Side-chain choices in a minibinder against uridine kinase

The target is uridine kinase from Klebsiella pneumoniae.

Target sequence: MTDMSHQCVIVGIAGASASGKSLIASTLYRELREQVGDEHIGVIPEDSYYKDQSHLSMEERVKTNYDHPSSMDHSLLFQHLQMLKSGQPIELPVYSYVEHTRTPNTIHVEPKKVIILEGILLLTDARLRNELNFSIFVDTPLDICLMRRIKRDVNERGRSMDSVMAQYQKTVRPMFLQFIEPSKQYADIIVPRGGKNRIAIDILKAKISQFFE

Starting binder sequence: GGGGSDDDEELRDEIELIKFEEFNAIRDLIKLYGADADLSLTLDSDLNFHFSLTVTLPDPERRAEFDRRVQIARDYFEELRAHALR

Co-folded model of the target and the binder:
Amino acid sequence: MTDMSHQCVIVGIAGASASGKSLIASTLYRELREQVGDEHIGVIPEDSYYKDQSHLSMEERVKTNYDHPSSMDHSLLFQHLQMLKSGQPIELPVYSYVEHTRTPNTIHVEPKKVIILEGILLLTDARLRNELNFSIFVDTPLDICLMRRIKRDVNERGRSMDSVMAQYQKTVRPMFLQFIEPSKQYADIIVPRGGKNRIAIDILKAKISQFFE
Amino acid sequence: GGGGSDDDEELRDEIELIKFEEFNAIRDLIKLYGADADLSLTLDSDLNFHFSLTVTLPDPERRAEFDRRVQIARDYFEELRAHALR
Repeated sequence: MTDMSHQCVIVGIAGASASGKSLIASTLYRELREQVGDEHIGVIPEDSYYKDQSHLSMEERVKTNYDHPSSMDHSLLFQHLQMLKSGQPIELPVYSYVEHTRTPNTIHVEPKKVIILEGILLLTDARLRNELNFSIFVDTPLDICLMRRIKRDVNERGRSMDSVMAQYQKTVRPMFLQFIEPSKQYADIIVPRGGKNRIAIDILKAKISQFFE
Repeated sequence: GGGGSDDDEELRDEIELIKFEEFNAIRDLIKLYGADADLSLTLDSDLNFHFSLTVTLPDPERRAEFDRRVQIARDYFEELRAHALR
């Protein structure tokens, strides 16, 4: 009998901010967890992998375009995915959103049979794409994404409307059009109606469950 | 759903996903330290998450390090929820 406990399947879930990718990710995690048990499934956010900026002044750090692929330490994420797939644990970086840089703290992550990796820039990096066993792009129209961001950021997180709109015009929309939307060409599956698509969820669960055979 | 259910639920889904990430991190620490523990996460209908963690780890120095690392994880995921960059 061959023990495959260290073999790890990486499921990438990409799409614009507020596209519904979090709903798909959380729904898959919850439902697969019930089927296979807590110790066999995990989730990793791409957002933990913003580059260290400790060498820059705070004035420079706050100018970072977090929607540009260069803001992500995709090399480290790629290395960590390789480690997990070989049965080795990783130390997930901790990013400070107050200090706009990486901290010396880390979070221990064990290898699992399935890891859901969620983020907006996952499919923009060729090395990272090659590590994804299965990739999903949540293709919600950008105007819907903007409306969801406004409700989330203004009404629930206390940001000013001017700030949200300025960020959208300056970075969010241009980076989406330049990097994020074109990256959907690399996805194995495109989900066109956001994260509430029950049929899409059921198909994804069935495919992911096949890796446990 | 109806008109009100057409509202963006993105924040709720983001919070749930972050809580699952936190749960995973704590579970992995339990494994790393070989702790005898009960960990549970439940989500009620209002998206209130109820963590329960009971740990037996006899070595006081290892227990202190475990507790510190648990707190680092909990603090990080709360910061992620509060200060999302995108």

All structures and binding outcomes here are computed, and none is measured.

Problem 1. Binder Asp13, in the first helix, rests against target Ser22 and Leu23. How does Asp13 to Gly compare with the starting design?

Solution. Predicted binding is stronger. Gly13 only grazes target Ser22, Leu23 and Ser26, so the gain may come from removing a carboxylate from a close approach with no charged partner. This variant becomes the incumbent, the design each trial builds on until another outranks it.

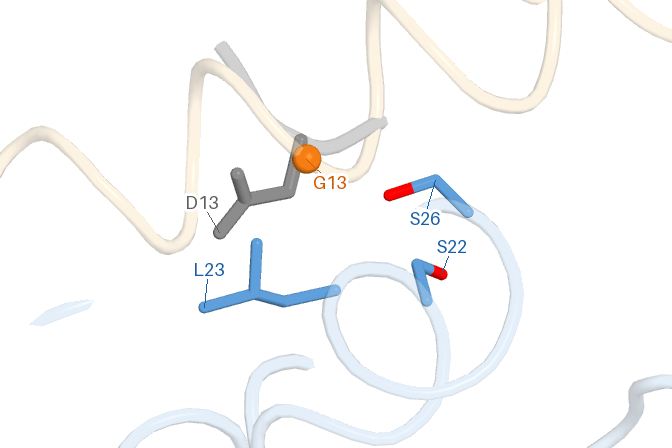
Asp13 to Gly, with the old side chain in gray, the new residue in orange, and target Ser22, Leu23 and Ser26 in blue. In every panel, a dashed line is a polar contact in that particular model; only those that persist from model to model count as bonds in the text.

Problem 2. In the second helix, binder Tyr76 hydrogen-bonds to target Ser48 and lies against Val94, Tyr95 and Ile107. What does Tyr76 to Lys do?

Solution. The variant is predicted to bind far more weakly, and it cannot be placed reliably on the target. Lysine probably cannot replace a ring that covers nonpolar surface while presenting a hydroxyl.

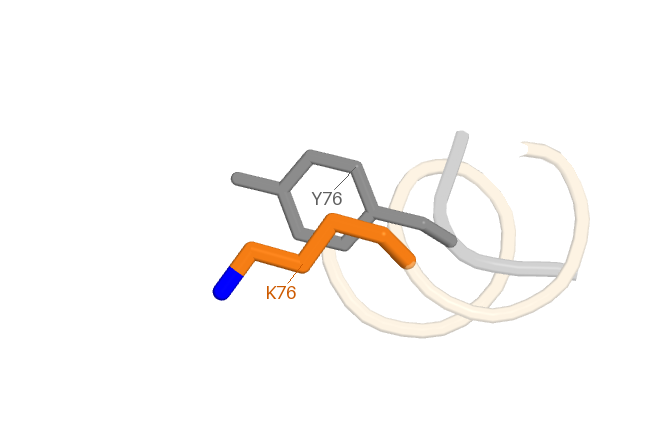
Tyr76 to Lys, with the old binder overlaid on the new pose and no target residue near enough to draw.

Problem 3. Binder Arg27, in the first helix, hydrogen-bonds to the backbone of target Asp38 but sits near the like charge of target Lys112. What follows from Arg27 to Lys?

Solution. Predicted binding is about the same, so Arg27 stays. Lys27 only brushes target Asp38 and Glu39, suggesting that the backbone bond is dispensable.

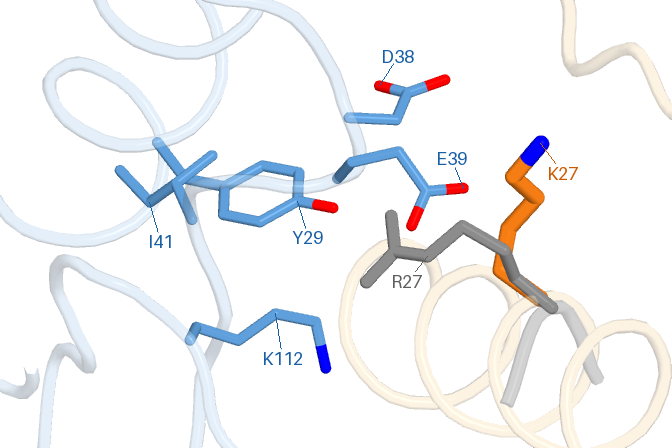
Arg27 to Lys, near target Tyr29, Asp38, Glu39, Ile41 and Lys112.

Problem 4. Late in the second helix, binder His83 leans on target Tyr97. How does His83 to Glu fare?

Solution. The predicted effect is negative, and His83 is kept. Glu83 still meets target Tyr97, and its backbone hydrogen-bonds to target Arg157. A carboxylate may be a poorer partner than histidine for the aromatic ring.

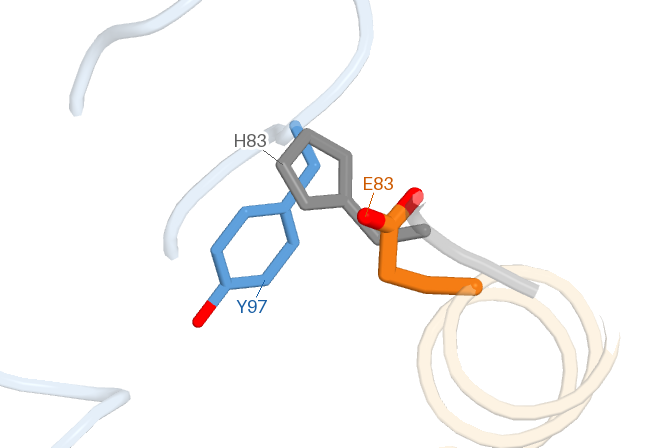
His83 to Glu, beside target Tyr97.

Problem 5. Binder Glu10, in the first helix, touches target Leu23 and forms a salt bridge with target Arg148. Does Glu10 to His matter?

Solution. Predicted binding hardly moves, and the incumbent stands. His10 keeps both neighbours and hydrogen-bonds to target Arg148, which may compensate for the salt bridge.

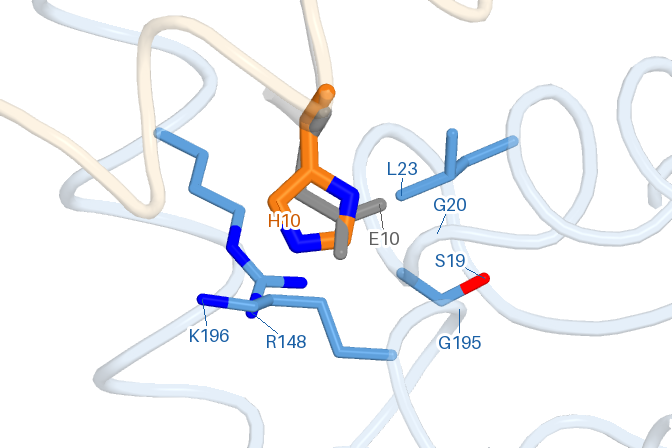
Glu10 to His, near target Gly20, Leu23, Arg148 and Lys196.

Problem 6. This trial pairs Arg63 to Lys with His83 to Glu in the binder's second helix. Arg63 has no lasting target contact, while His83 touches target Tyr97. What happens?

Solution. Predicted binding is far weaker, with no dependable placement, and neither substitution is kept. Glu83 alone costs less, so Lys63 seems to add harm in this pairing, although the contacts do not explain how.

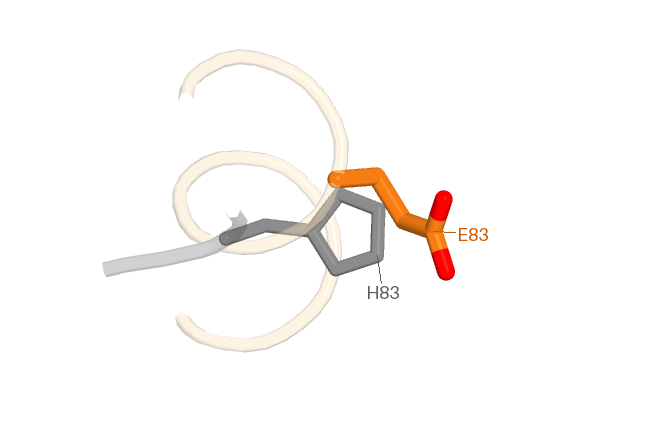
His83 to Glu, with the old binder overlaid on the new pose and no target residue within drawing range.

Problem 7. In the binder's first helix, Glu10 touches target Leu23 and pairs with Arg148, while Leu32 meets target His108. What comes of Glu10 to Ser with Leu32 to Ser?

Solution. The predicted effect is probably negative, so the incumbent remains. Ser10 still reaches target Arg148, without the salt bridge, and Ser32 still meets target His108. The short side chains may contribute less, but neither can be singled out.

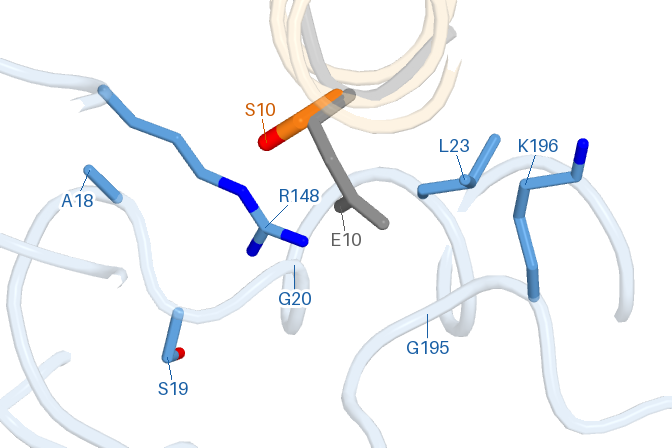
Glu10 to Ser, near target Ala18, Leu23, Arg148 and Lys196.

Problem 8. Binder Glu21, midway along the first helix, lies against target Val43 and Pro45. How does Glu21 to Phe compare?

Solution. Predicted binding is essentially unchanged, and Glu21 stays. Phe21 reaches target Pro45, Leu92 and Ile107, a reasonable nonpolar match. However, binder Tyr76 loses touch with that isoleucine, so one contact may simply replace another.

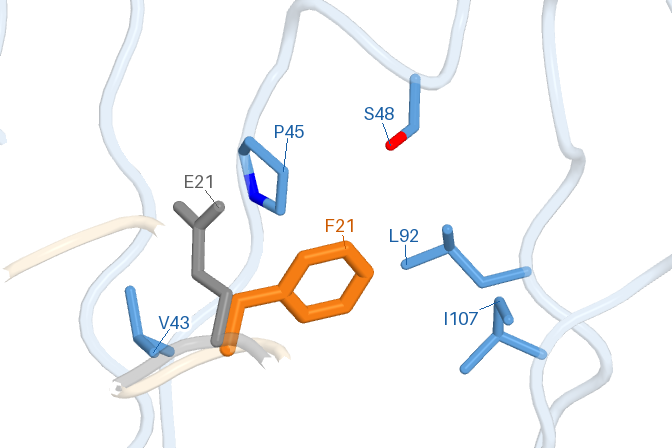
Glu21 to Phe, among target Val43, Pro45, Ser48, Leu92 and Ile107.

Problem 9. Binder Glu9, in the first helix, skims target Leu23 and Lys196, and binder Ala84, in the second, touches target Arg157. What do Glu9 to Trp and Ala84 to Gln do together?

Solution. The predicted effect is neutral, and neither is adopted. Trp9 scarcely reaches target Leu23, while Gln84 hydrogen-bonds to target Arg157. Binder Glu79 loses its hold on target Tyr97, perhaps offsetting that bond.

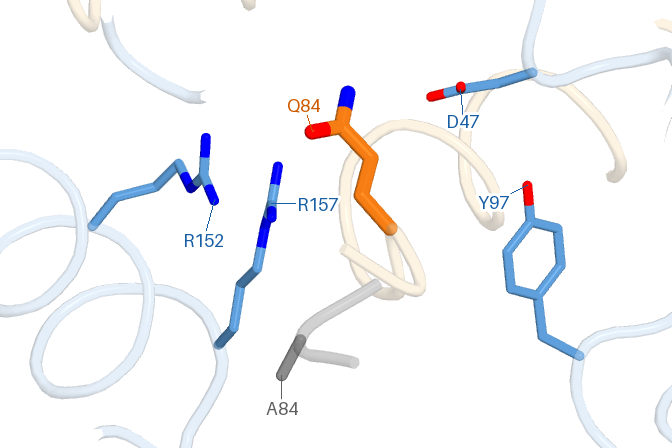
Ala84 to Gln, with the old binder overlaid on the new pose, near target Asp47, Tyr97, Arg152 and Arg157.

Problem 10. Binder Glu9 lightly touches target Leu23 and Lys196, and binder His83 rests on target Tyr97. What is the result of Glu9 to Asp with His83 to Asp?

Solution. This variant is predicted to bind far more weakly, lacks a reliable pose and is dropped. An acid at position 83 is a plausible cause, given the result with Glu83, but this trial does not separate the substitutions.

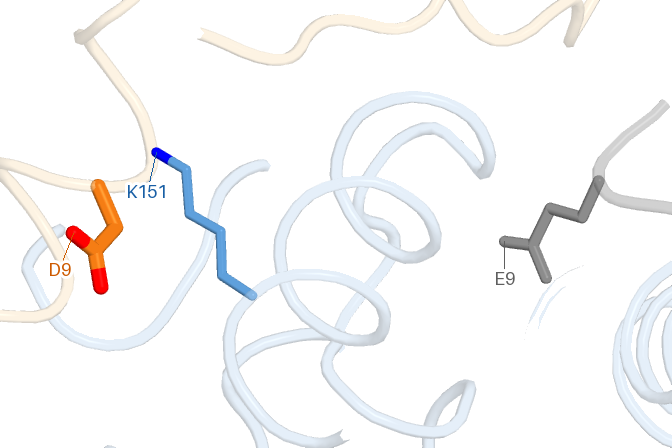
Glu9 to Asp, with the old binder overlaid on the new pose, near target Lys151.

Problem 11. Binder Tyr76 bonds to target Ser48 and covers target Val94, Tyr95 and Ile107. What about Tyr76 to Asp?

Solution. The predicted effect is strongly negative, no trustworthy pose emerges, and Tyr76 stays. Since both lysine and aspartate fare badly, losing tyrosine's ring and hydroxyl probably matters more than the sign of the charge.

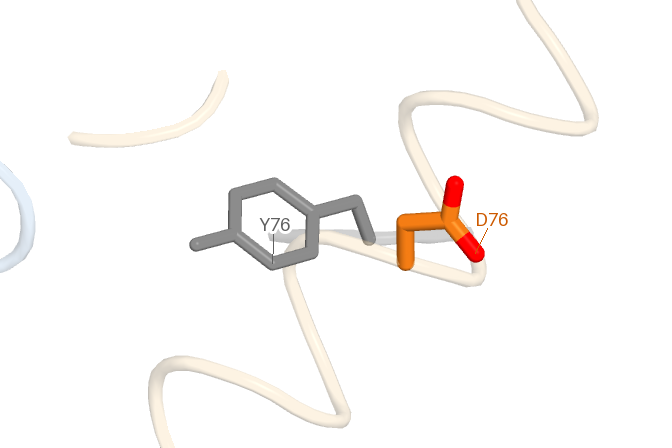
Tyr76 to Asp, with the old binder overlaid on the new pose and no target residue close enough to show.

Problem 12. Binder Phe20, in the first helix, nestles against target Ser26, Tyr29 and Arg30, and binder His83 against target Tyr97. How do Phe20 to Tyr and His83 to Tyr fare?

Solution. The variant is predicted to bind about as tightly as the incumbent, which stays. Tyr20 keeps the same neighbours, and Tyr83 touches target Tyr97 and Val98. Retaining a ring at each site probably preserves the packing.

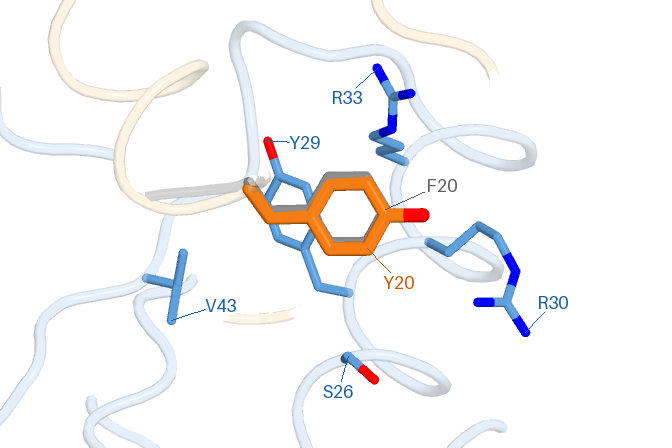
Phe20 to Tyr, beside target Ser26, Tyr29, Arg30, Arg33 and Val43.

Problem 13. Binder Gly13 grazes target Ser22, Leu23 and Ser26. At the end of the second helix, the backbone of binder Leu85 bonds to target Gln167. What follows from Gly13 to Asp with Leu85 to Pro?

Solution. Predicted binding is weaker, and both are discarded. Asp13 meets target Leu23, and Pro85 lies against target Tyr50, Tyr66 and Tyr97. Undoing the first trial's substitution probably contributes, while proline's share is unknown.

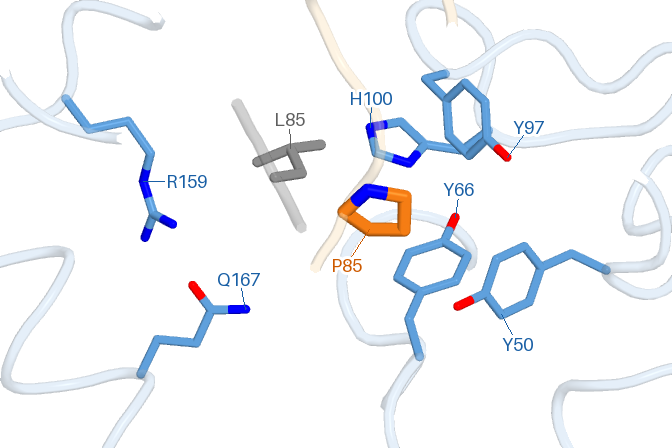
Leu85 to Pro, near target Tyr50, Tyr66, Tyr97 and Gln167.

Problem 14. Binder Phe23, in the first helix, contacts target Asp38, and binder Leu80, in the second, contacts target Tyr97. What do Phe23 to Glu and Leu80 to Lys bring?

Solution. The variant is predicted to bind more tightly and becomes the incumbent. Glu23 forms a salt bridge with target Arg33, and Lys80 forms one with target Asp47. Complementary charges appear to suit these surroundings, though the credit cannot be divided between them.

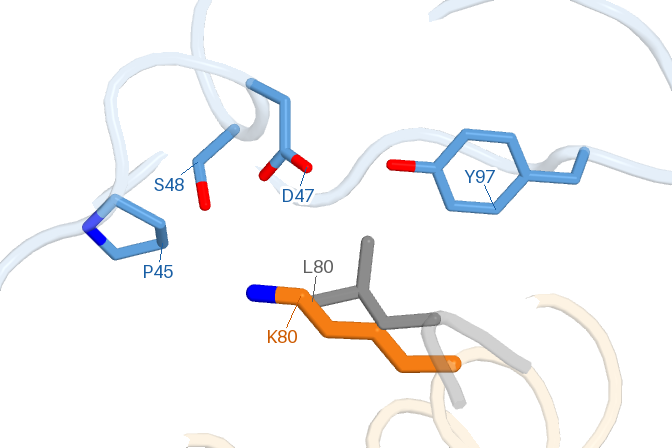
Leu80 to Lys, near target Pro45, Asp47, Ser48 and Tyr97.

Problem 15. Early in the first helix, binder Asp7 forms a salt bridge with target Lys151. In the second, binder Ala73 just reaches target Ile107. How does Asp7 to Ala with Ala73 to Ile compare?

Solution. Predicted binding is slightly stronger, and both substitutions join the incumbent. Ala7 sits against target Arg148 and Lys151, and Ile73 settles onto target Ile107. Fuller nonpolar packing may outweigh the lost salt bridge, but neither change is tested alone.

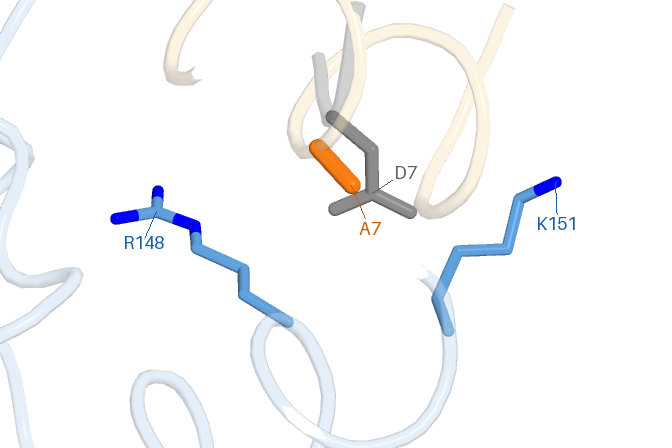
Asp7 to Ala, beside target Arg148 and Lys151.

Problem 16. Binder Phe20 now touches target Ser26, Tyr29, Arg30 and Arg33, and the backbone of binder Leu85 bonds to target Arg157. What happens with Phe20 to Tyr and Leu85 to Met?

Solution. There is no clear change in predicted binding, so the incumbent holds. Tyr20 has the same partners, and Met85 keeps the backbone bond, which presumably depends little on the side chain.

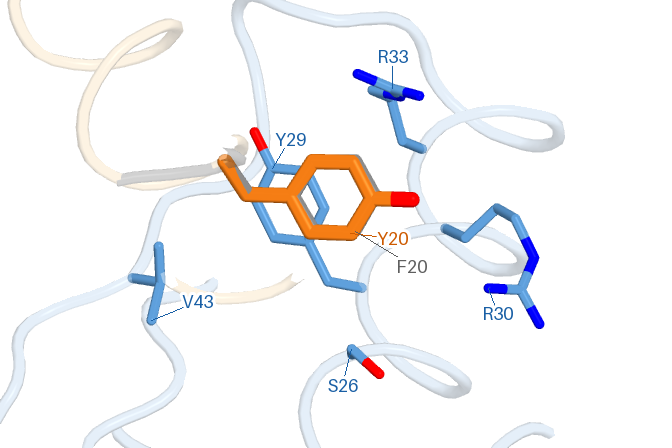
Phe20 to Tyr, among target Ser26, Tyr29, Arg30, Arg33 and Val43.

Problem 17. Binder Phe20 lies along the target helix from Ser26 to Arg33, and binder Ile72, in the second helix, touches target Asn105. What is the effect of Phe20 to Tyr with Ile72 to Asp?

Solution. Predicted binding stays about level, and neither is carried forward. Tyr20 meets target Ser26, Tyr29 and Arg33, while Asp72 has no persistent partner. The contact with target Asn105 therefore seems minor.

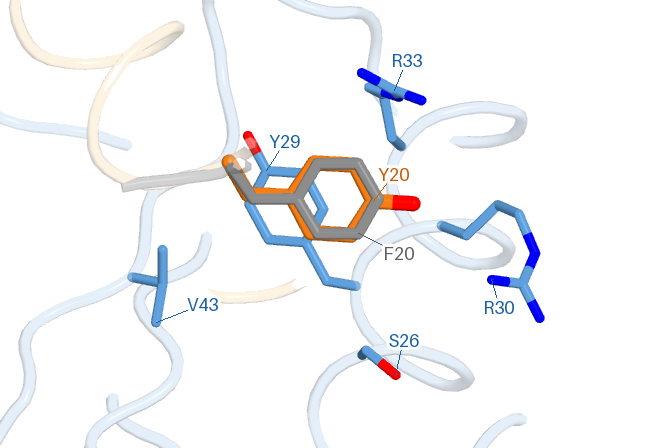
Phe20 to Tyr, facing target Ser26, Tyr29, Arg30, Arg33 and Val43.

Problem 18. Binder Glu9 brushes target Leu23 and Lys196, and binder Leu32 rests on target His108. How do Glu9 to Asp and Leu32 to Lys fare?

Solution. The predicted effect is negligible, and the incumbent is retained. Asp9 forms a salt bridge with target Lys196, and Lys32 still touches target His108. The apparent tolerance of Asp9 points toward Asp83 as the trouble in trial 10, although the background differs.

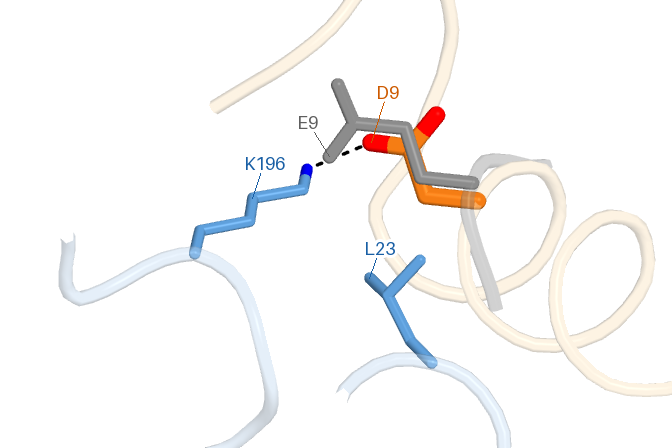
Glu9 to Asp, beside target Leu23 and Lys196.

Problem 19. The binder's terminal Arg86 hydrogen-bonds through its backbone to target Arg157. What does Arg86 to Tyr do?

Solution. Predicted binding is much the same, and Arg86 stays. Tyr86 lies against target Arg157 in place of the hydrogen bond, perhaps an even exchange.

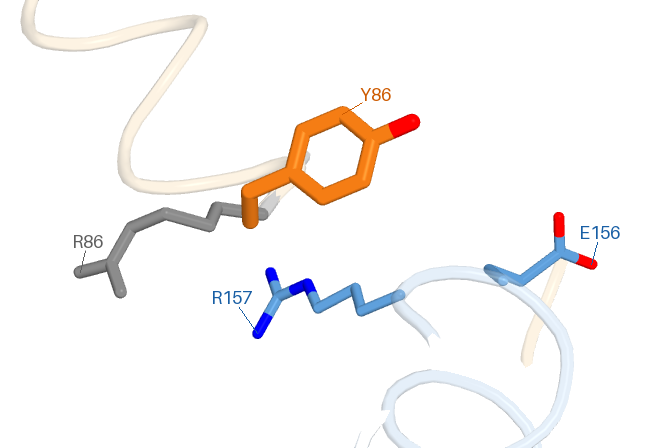
Arg86 to Tyr, near target Glu156 and Arg157.

The best design overall is the incumbent from trial 15, carrying Asp7 to Ala, Asp13 to Gly, Phe23 to Glu, Ala73 to Ile and Leu80 to Lys. It is predicted to bind far more tightly than the start, with a confidently modelled interface.

Final binder sequence: GGGGSDADEELRGEIELIKFEEENAIRDLIKLYGADADLSLTLDSDLNFHFSLTVTLPDPERRAEFDRRVQIIRDYFEEKRAHALR

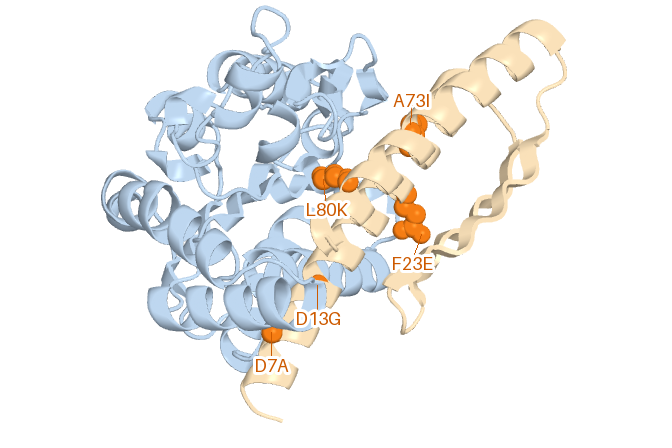
The whole final complex, with the target in pale blue, the binder in pale orange and the side chains that differ from the start as orange spheres.

Along the binder's first helix, the predictions favor glycine over aspartate at position 13, close to the target helix bearing Ser22 and Ser26. Binder Leu17 and a ring at position 20, either Phe or Tyr, cover that same helix. Binder Glu14, Glu16 and Asp28 pair with target Arg152, Arg30 and Lys112, respectively, although these acids and Leu17 are never varied.

On the second helix, the predictions favor Tyr76, which reaches target Ser48, Val94 and Ile107, and a ring such as His or Tyr at position 83 against target Tyr97. They favor binder Glu23 and Lys80 together, opposite target Arg33 and Asp47, and slightly favor the binder's small Ala7 combined with nonpolar Ile73. Added bulk at binder positions 9, 21 and 84 brings no predicted gain in the variants tried. The choices to avoid, by these predictions, are aspartate at 13, an acid at 83 and, above all, a charged residue in place of Tyr76.